Designing a small helical binder for ribosomal protein uL24

A surface that mixes exposed nonpolar side chains with charged ones poses an awkward chemical problem: a binder must cover the former without stripping water from the latter and leaving them unpaired. The site considered here, on the large ribosomal subunit protein uL24, is such a surface, with isoleucine, methionine and proline lying among lysines and arginine. All structures and binding effects described here come from computation, and none from experiment.

The target sequence is: MKFRVDDEVIVIAGADKGHRGKILKVDRDKDKVVVEGAARVWKHVRQSQKNPQGGRLNKEMPMSASNVMLVDPSTGKPTRIGVRYLEDGSKERFAKASGESLGQIAPAKASKAAS

The starting design, an 81-residue minibinder, is: QFPYFKKSKKYKKEYEKLDKLFLKAYKKIMKLDDEYDDYDGPPGKEFDYLAKALFNLGPNMTKKQLEKLIKGFEKLLKALE

The binder meets the target through two helices and nearby loops. Each candidate mutates the running best, initially the starting design, and is compared with it. Mutated positions always belong to the binder.

The first candidate combines L to E at position 23, F to K at 47 and F to Y at 55. On the target, the leucine rests against I12 and A13, the phenylalanine at 47 against M69, P78, T79 and R80, and that at 55 against K77 and P78. Predicted binding is greatly reduced, and no reliable complex emerges. Charges replacing nonpolar contacts are a plausible cause, though no single mutation can be blamed.

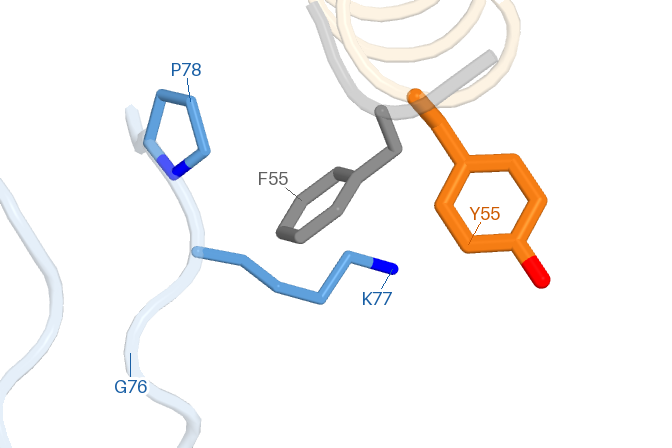
F to Y at position 55, overlaid on the earlier pose near target G76, K77 and P78, with the old side chain gray, the new one orange and target residues blue. Dashes in these pictures mark polar contacts in a single prediction; only those that persist from model to model count as bonds in the text.

The next candidate changes L to K at position 23, D to P at 38 and F to L at 55. Positions 23 and 55 make the contacts just described, while the aspartate only grazes target V83. It underperforms badly in silico and finds no dependable placement. A lysine on a nonpolar patch, a stiffened loop or the loss of an aromatic ring could each be responsible.

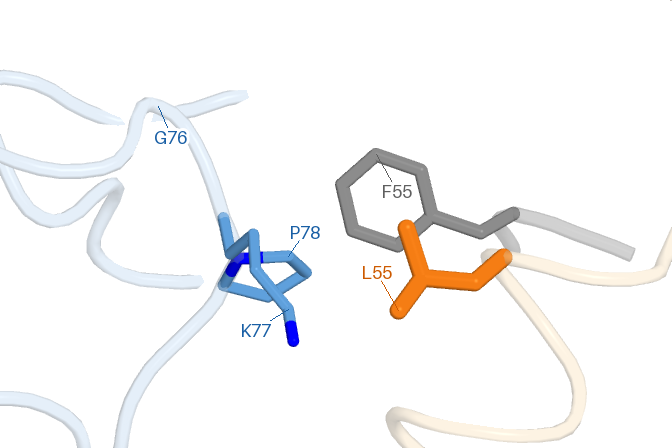
F to L at position 55, overlaid on the earlier pose near target G76, K77 and P78.

D to E at position 34 lengthens a side chain that lightly brushes target M1 and K2. Predicted binding is essentially unchanged. The glutamate makes no persistent contact, suggesting a peripheral position.

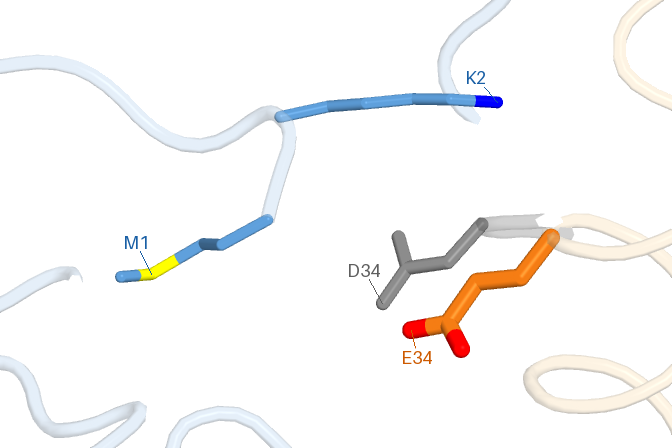
D to E at position 34, with target M1 and K2.

L to A at position 23 trims the side chain lying on target I12 and A13. Predicted affinity falls sharply, and the binder's placement becomes uncertain. Since no charge is introduced, the likely cause is that a methyl group covers too little of this patch.

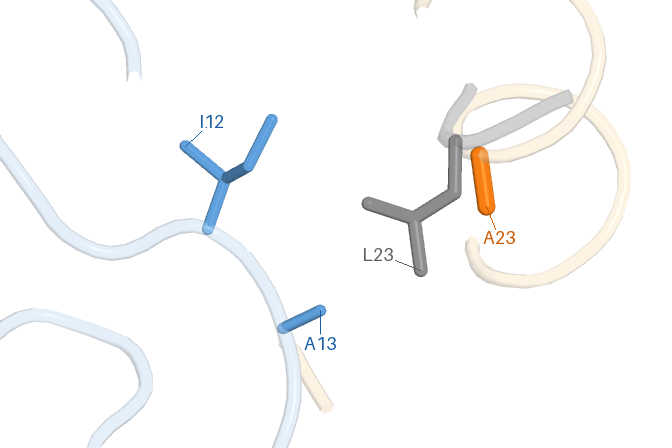
L to A at position 23, overlaid on the earlier pose near target I12 and A13.

F to Y at position 2, D to R at 33 and L to I at 54 come together. The phenylalanine touches target I10 and P78, and the leucine target M69 and P78. The aspartate forms salt bridges with target K2, R80 and K96, and a backbone hydrogen bond to K2. The set is predicted to be strongly deleterious, leaving no trustworthy pose. Reversing a charge among basic residues is the obvious suspect, but it is not tested alone.

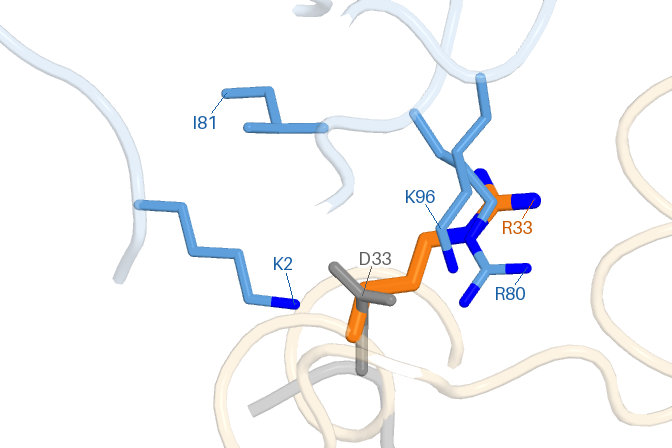
D to R at position 33, overlaid on the earlier pose near target K2, R80, I81 and K96.

Y to L at position 39 alters a loop residue with a backbone hydrogen bond to target K96. The mutation is predicted to be neutral. The leucine only skims K96, and binder D33 loses its backbone hydrogen bond to target K2, so neither bond appears essential.

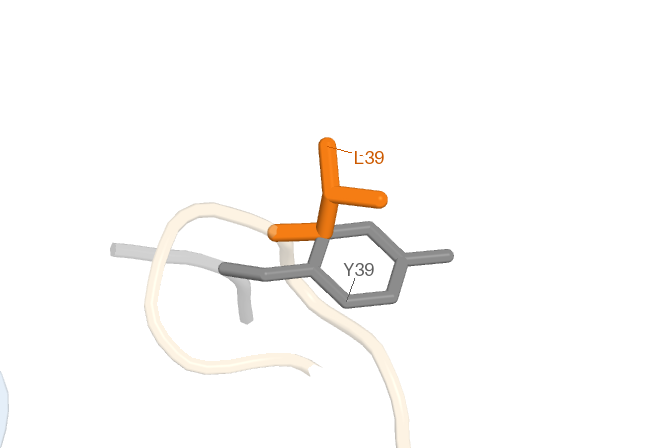
Y to L at position 39, with no target residue close enough to be drawn.

L to D at position 54 puts a carboxylate where leucine meets target M69 and P78. Predicted affinity is far lower, with no credible binding geometry. Burying a charge against nonpolar groups is probably costly, and aspartate also supports a helix poorly.

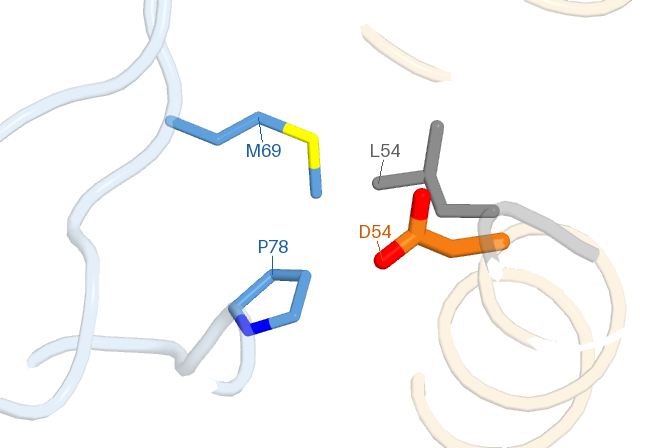
L to D at position 54, overlaid on the earlier pose near target M69 and P78.

Another candidate makes three mutations: D to I at position 33, D to V at 38 and D to F at 40. The first aspartate pairs with target K2, R80 and K96, while the others lie at the fringes of target V83 and K96, respectively. Predicted binding is severely reduced, and the model cannot settle on a complex. Removing so much negative charge beside a basic region may explain this, although the individual effects are unresolved.

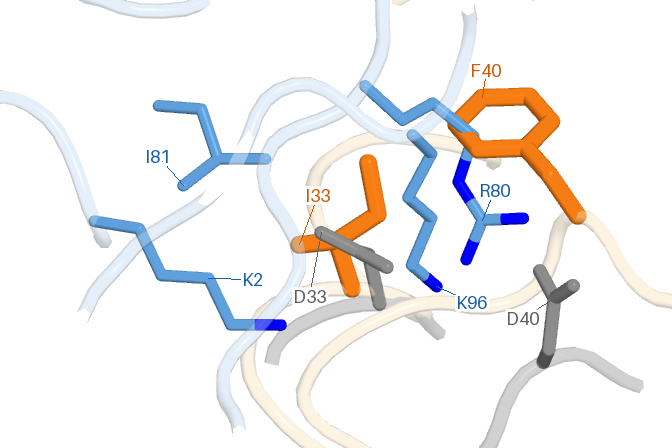
D to I at position 33 and D to F at 40, overlaid on the earlier pose near target K2, R80, I81 and K96.

A to V at position 51 enlarges a residue of the second helix that sits on target P78. Predicted affinity rises substantially, and this candidate becomes the running best. The valine now lies against target M69, plausibly filling space that alanine leaves open. The wider interface also shifts: binder I29 and D38 gain contact with target R80 and V83, respectively, binder F5 leaves target I12, K17 and G18, and binder D34 approaches the like-charged target D31. The benefit may therefore reflect a reseating of the binder as well as local fit.

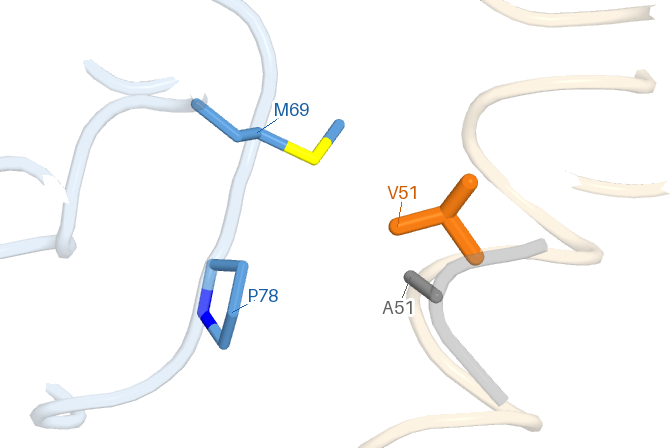
A to V at position 51, with target M69 and P78.

D to Y at position 34 replaces an aspartate that now hydrogen bonds to the backbone of target M1 and lies near target D31. Predicted affinity stays about level. The tyrosine finds no lasting partner; relief of repulsion may offset the lost bond, or both may matter little.

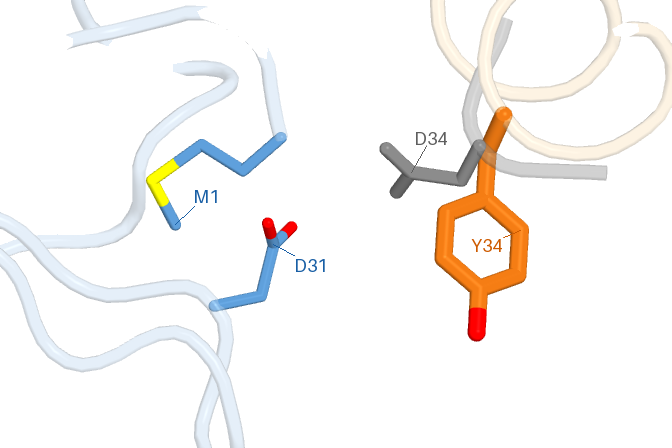
D to Y at position 34, with target M1 and D31.

With D to S at position 40, the side chain that forms a salt bridge to target K96 loses its charge. The predicted effect is neutral. Serine hydrogen bonds to the same lysine, which seems sufficient in this loop.

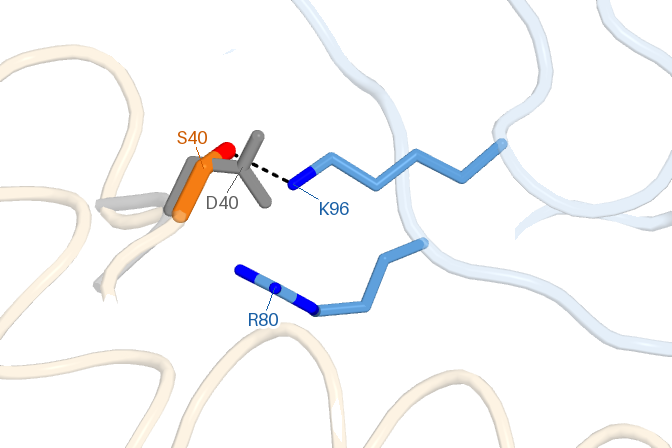
D to S at position 40, with target R80 and K96.

F to R at position 47 replaces the ring lying against target M69 and R80. The candidate underperforms by a wide margin in silico and has no well-defined pose. Arginine probably covers the methionine poorly while repelling R80, a reading consistent with the earlier combination that placed lysine here.

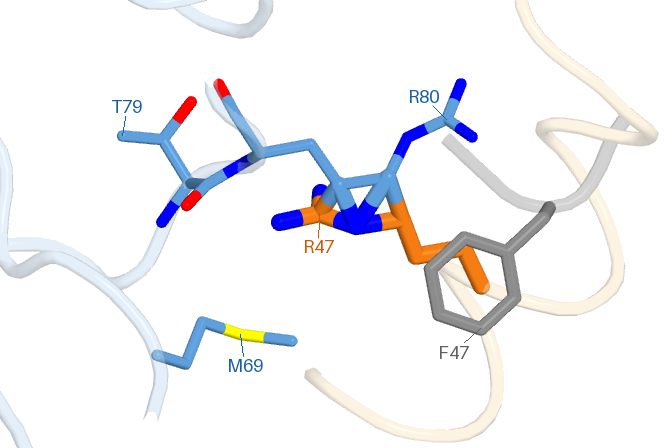
F to R at position 47, overlaid on the earlier pose near target M69, T79 and R80.

Y to W at position 4 enlarges a ring that touches target I10. Predicted binding is about the same. The tryptophan holds no steady contact, while binder F5 regains target K17, binder D38 meets target K2, and binder D37 loses a backbone hydrogen bond to K2. The N-terminal loop seems able to rearrange at little cost.

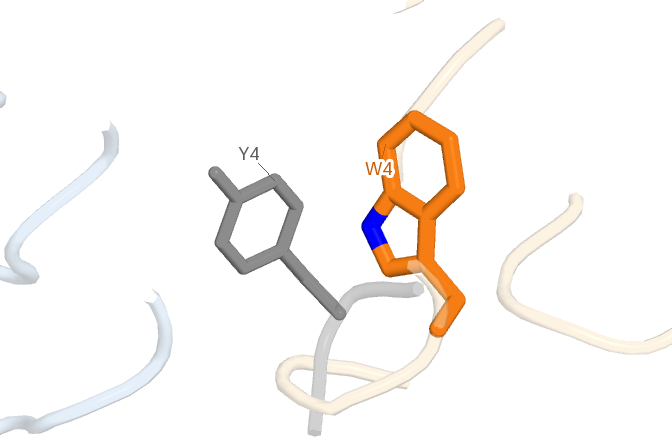
Y to W at position 4, with the old binder overlaid on the new pose and no target residue near enough to draw.

K to Q at position 27 neutralizes a side chain resting on target S66. Predicted affinity neither rises nor falls appreciably. Glutamine hydrogen bonds to target N67, apparently an even exchange at this polar spot.

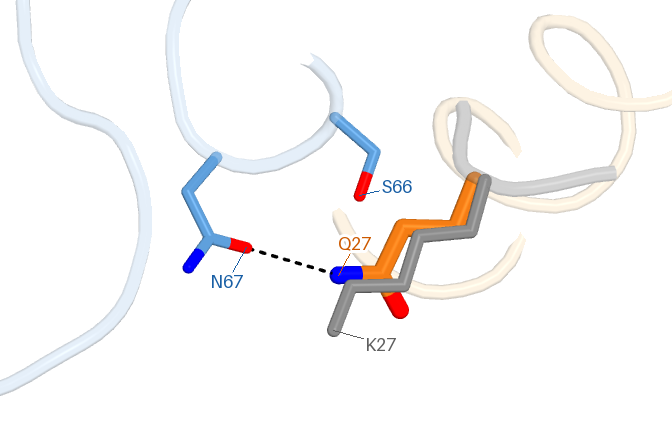
K to Q at position 27, with target S66 and N67.

F to N at position 2 removes a ring that now makes only glancing contact with target I10 and G18. This is predicted to be neutral. The asparagine lies against target K17, and binder D38 reaches target K2; the ring presumably contributes little in this pose.

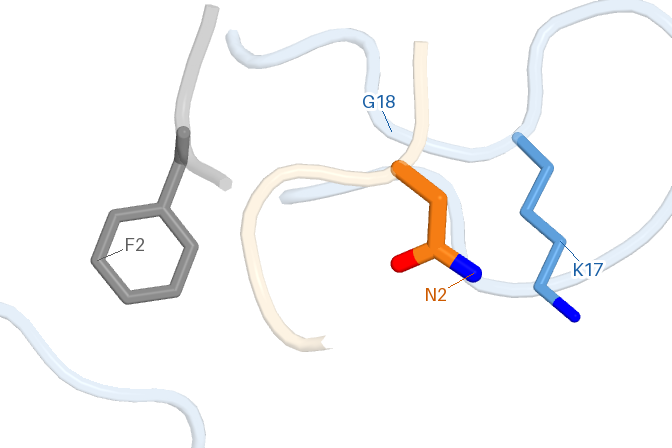
F to N at position 2, with target K17 and G18 and the old binder overlaid on the new pose.

L to I at position 23 reshapes the side chain covering target I12 and A13. Predicted binding is effectively unchanged. Isoleucine keeps the contact with A13, while binder D38 gains target K2 and binder D34 loses its bond to target M1. A branched nonpolar group of similar size appears adequate.

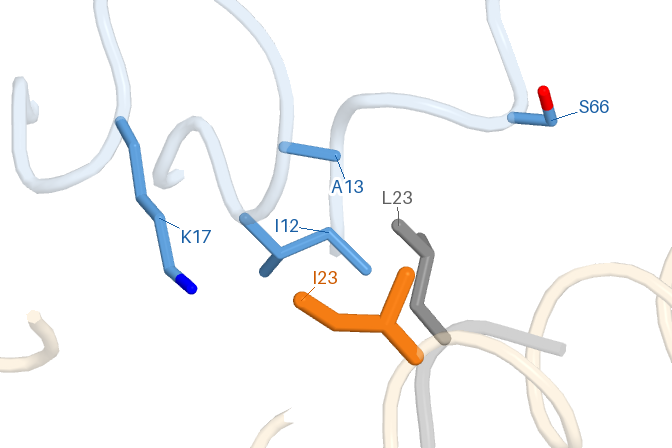
L to I at position 23, with target I12, A13, K17 and S66.

A further candidate joins L to V at position 23, K to R at 27 and G to A at 44. The original residues respectively cover target I12 and A13, touch target S66, and make a backbone hydrogen bond to target R80. Predicted binding is improved, and all three mutations pass into the running best. Arginine hydrogen bonds to target N67, while valine lightly touches I12 and A13 and alanine grazes R80. Binder Y26 and D38 gain contact with target R80 and K2, respectively, as binder D37 and Y39 lose polar contacts. Alanine may steady the second helix, and valine may retain just enough bulk, but no mutation can be credited alone. The N67 bond is an incomplete explanation, since glutamine also makes it without predicted benefit.

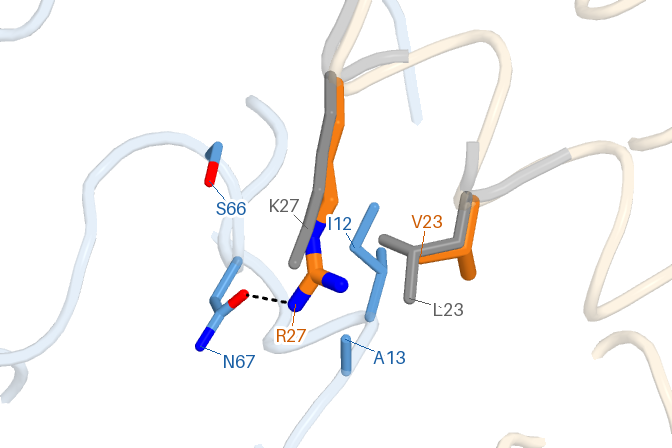
K to R at position 27 and L to V at 23, with target I12, A13, S66 and N67.

D to Q at position 33 removes the charge that pairs with target K2. Predicted affinity is lower, so the mutation is not kept. Glutamine hydrogen bonds to target R80 instead. Binder D37 and D40 form new salt bridges, but binder Y4 loses target G76 and P78, and binder D38 loses target K2. A neutral amide seems a poor substitute for an acid here, in keeping with the combinations containing arginine or isoleucine.

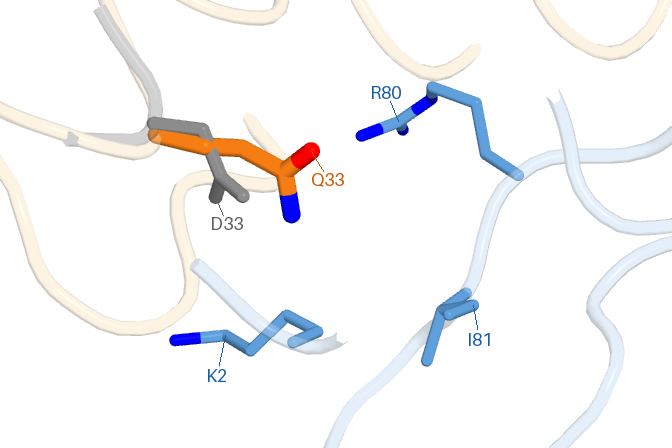
D to Q at position 33, with target K2, R80 and I81.

F to Y at position 2, Y to F at 26 and D to E at 33 are applied together. The phenylalanine now covers target I10, I12, K17 and G18, and the aspartate pairs with target K2. The tyrosine lies across target I12, S66, V68, M69 and R80, hydrogen bonding to the V68 backbone. This candidate underperforms in silico and is set aside. The new tyrosine bonds to the backbone of target I12, and glutamate bridges target K2 and R80, but position 26 loses its V68 bond and R80 contact. Binder Y4 also leaves target G76 and P78, and binder F47 leaves target M69. The missing hydroxyl at 26 is a plausible cause, although the longer acid or the change at 2 may also disturb the fit.

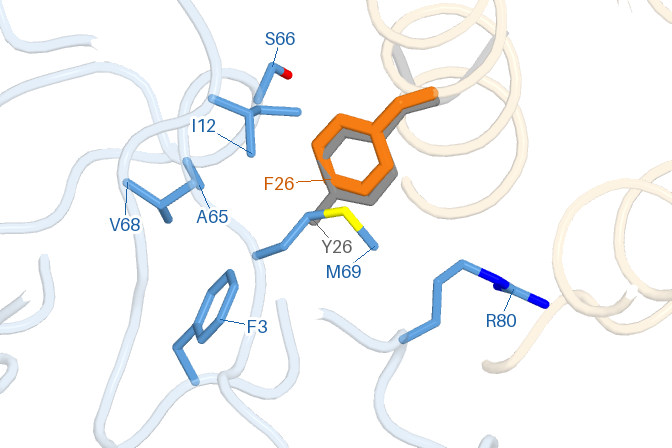
Y to F at position 26, with target F3, I12, A65, S66, V68, M69 and R80.

The best design overall thus carries A to V at position 51, L to V at 23, K to R at 27 and G to A at 44. Its predicted affinity is far higher than that of the starting design, and its interface is modelled with confidence.

Its sequence is: QFPYFKKSKKYKKEYEKLDKLFVKAYRKIMKLDDEYDDYDGPPAKEFDYLVKALFNLGPNMTKKQLEKLIKGFEKLLKALE

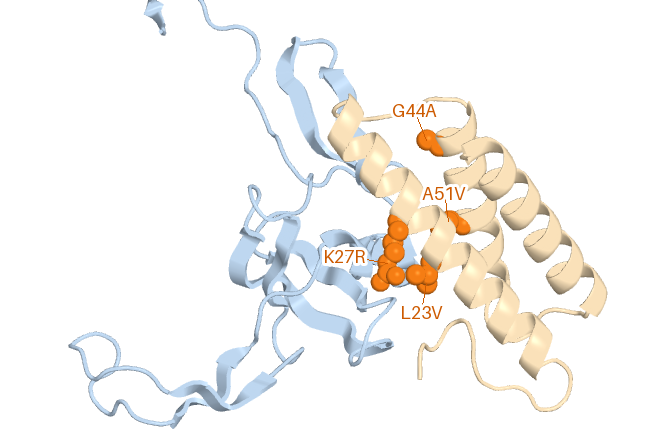
The final complex, with the target pale blue, the binder pale orange and side chains that differ from the start shown as orange spheres.

Against this target, the predictions favor close nonpolar coverage of target I12, A13, M69 and P78. In the binder, this means valine rather than alanine at 51, phenylalanine at 47, leucine at 54, and a branched aliphatic residue at 23. Binder F22, Y26 and F55 complete this face, with the Y26 hydroxyl bonded to the target backbone, though none is tested alone. Beside it, the predictions favor aspartate at 33, facing target K2, and accept a hydrogen-bonding side chain at 27, near target N67. Binder positions 2, 4, 34, 39 and 40 tolerate the single substitutions tried. The predictions argue against charge at 47 or 54, and less directly at 23, against shrinking 23 to alanine, and against stripping negative charge from position 33, which faces the target's basic cluster of K2, R80 and K96.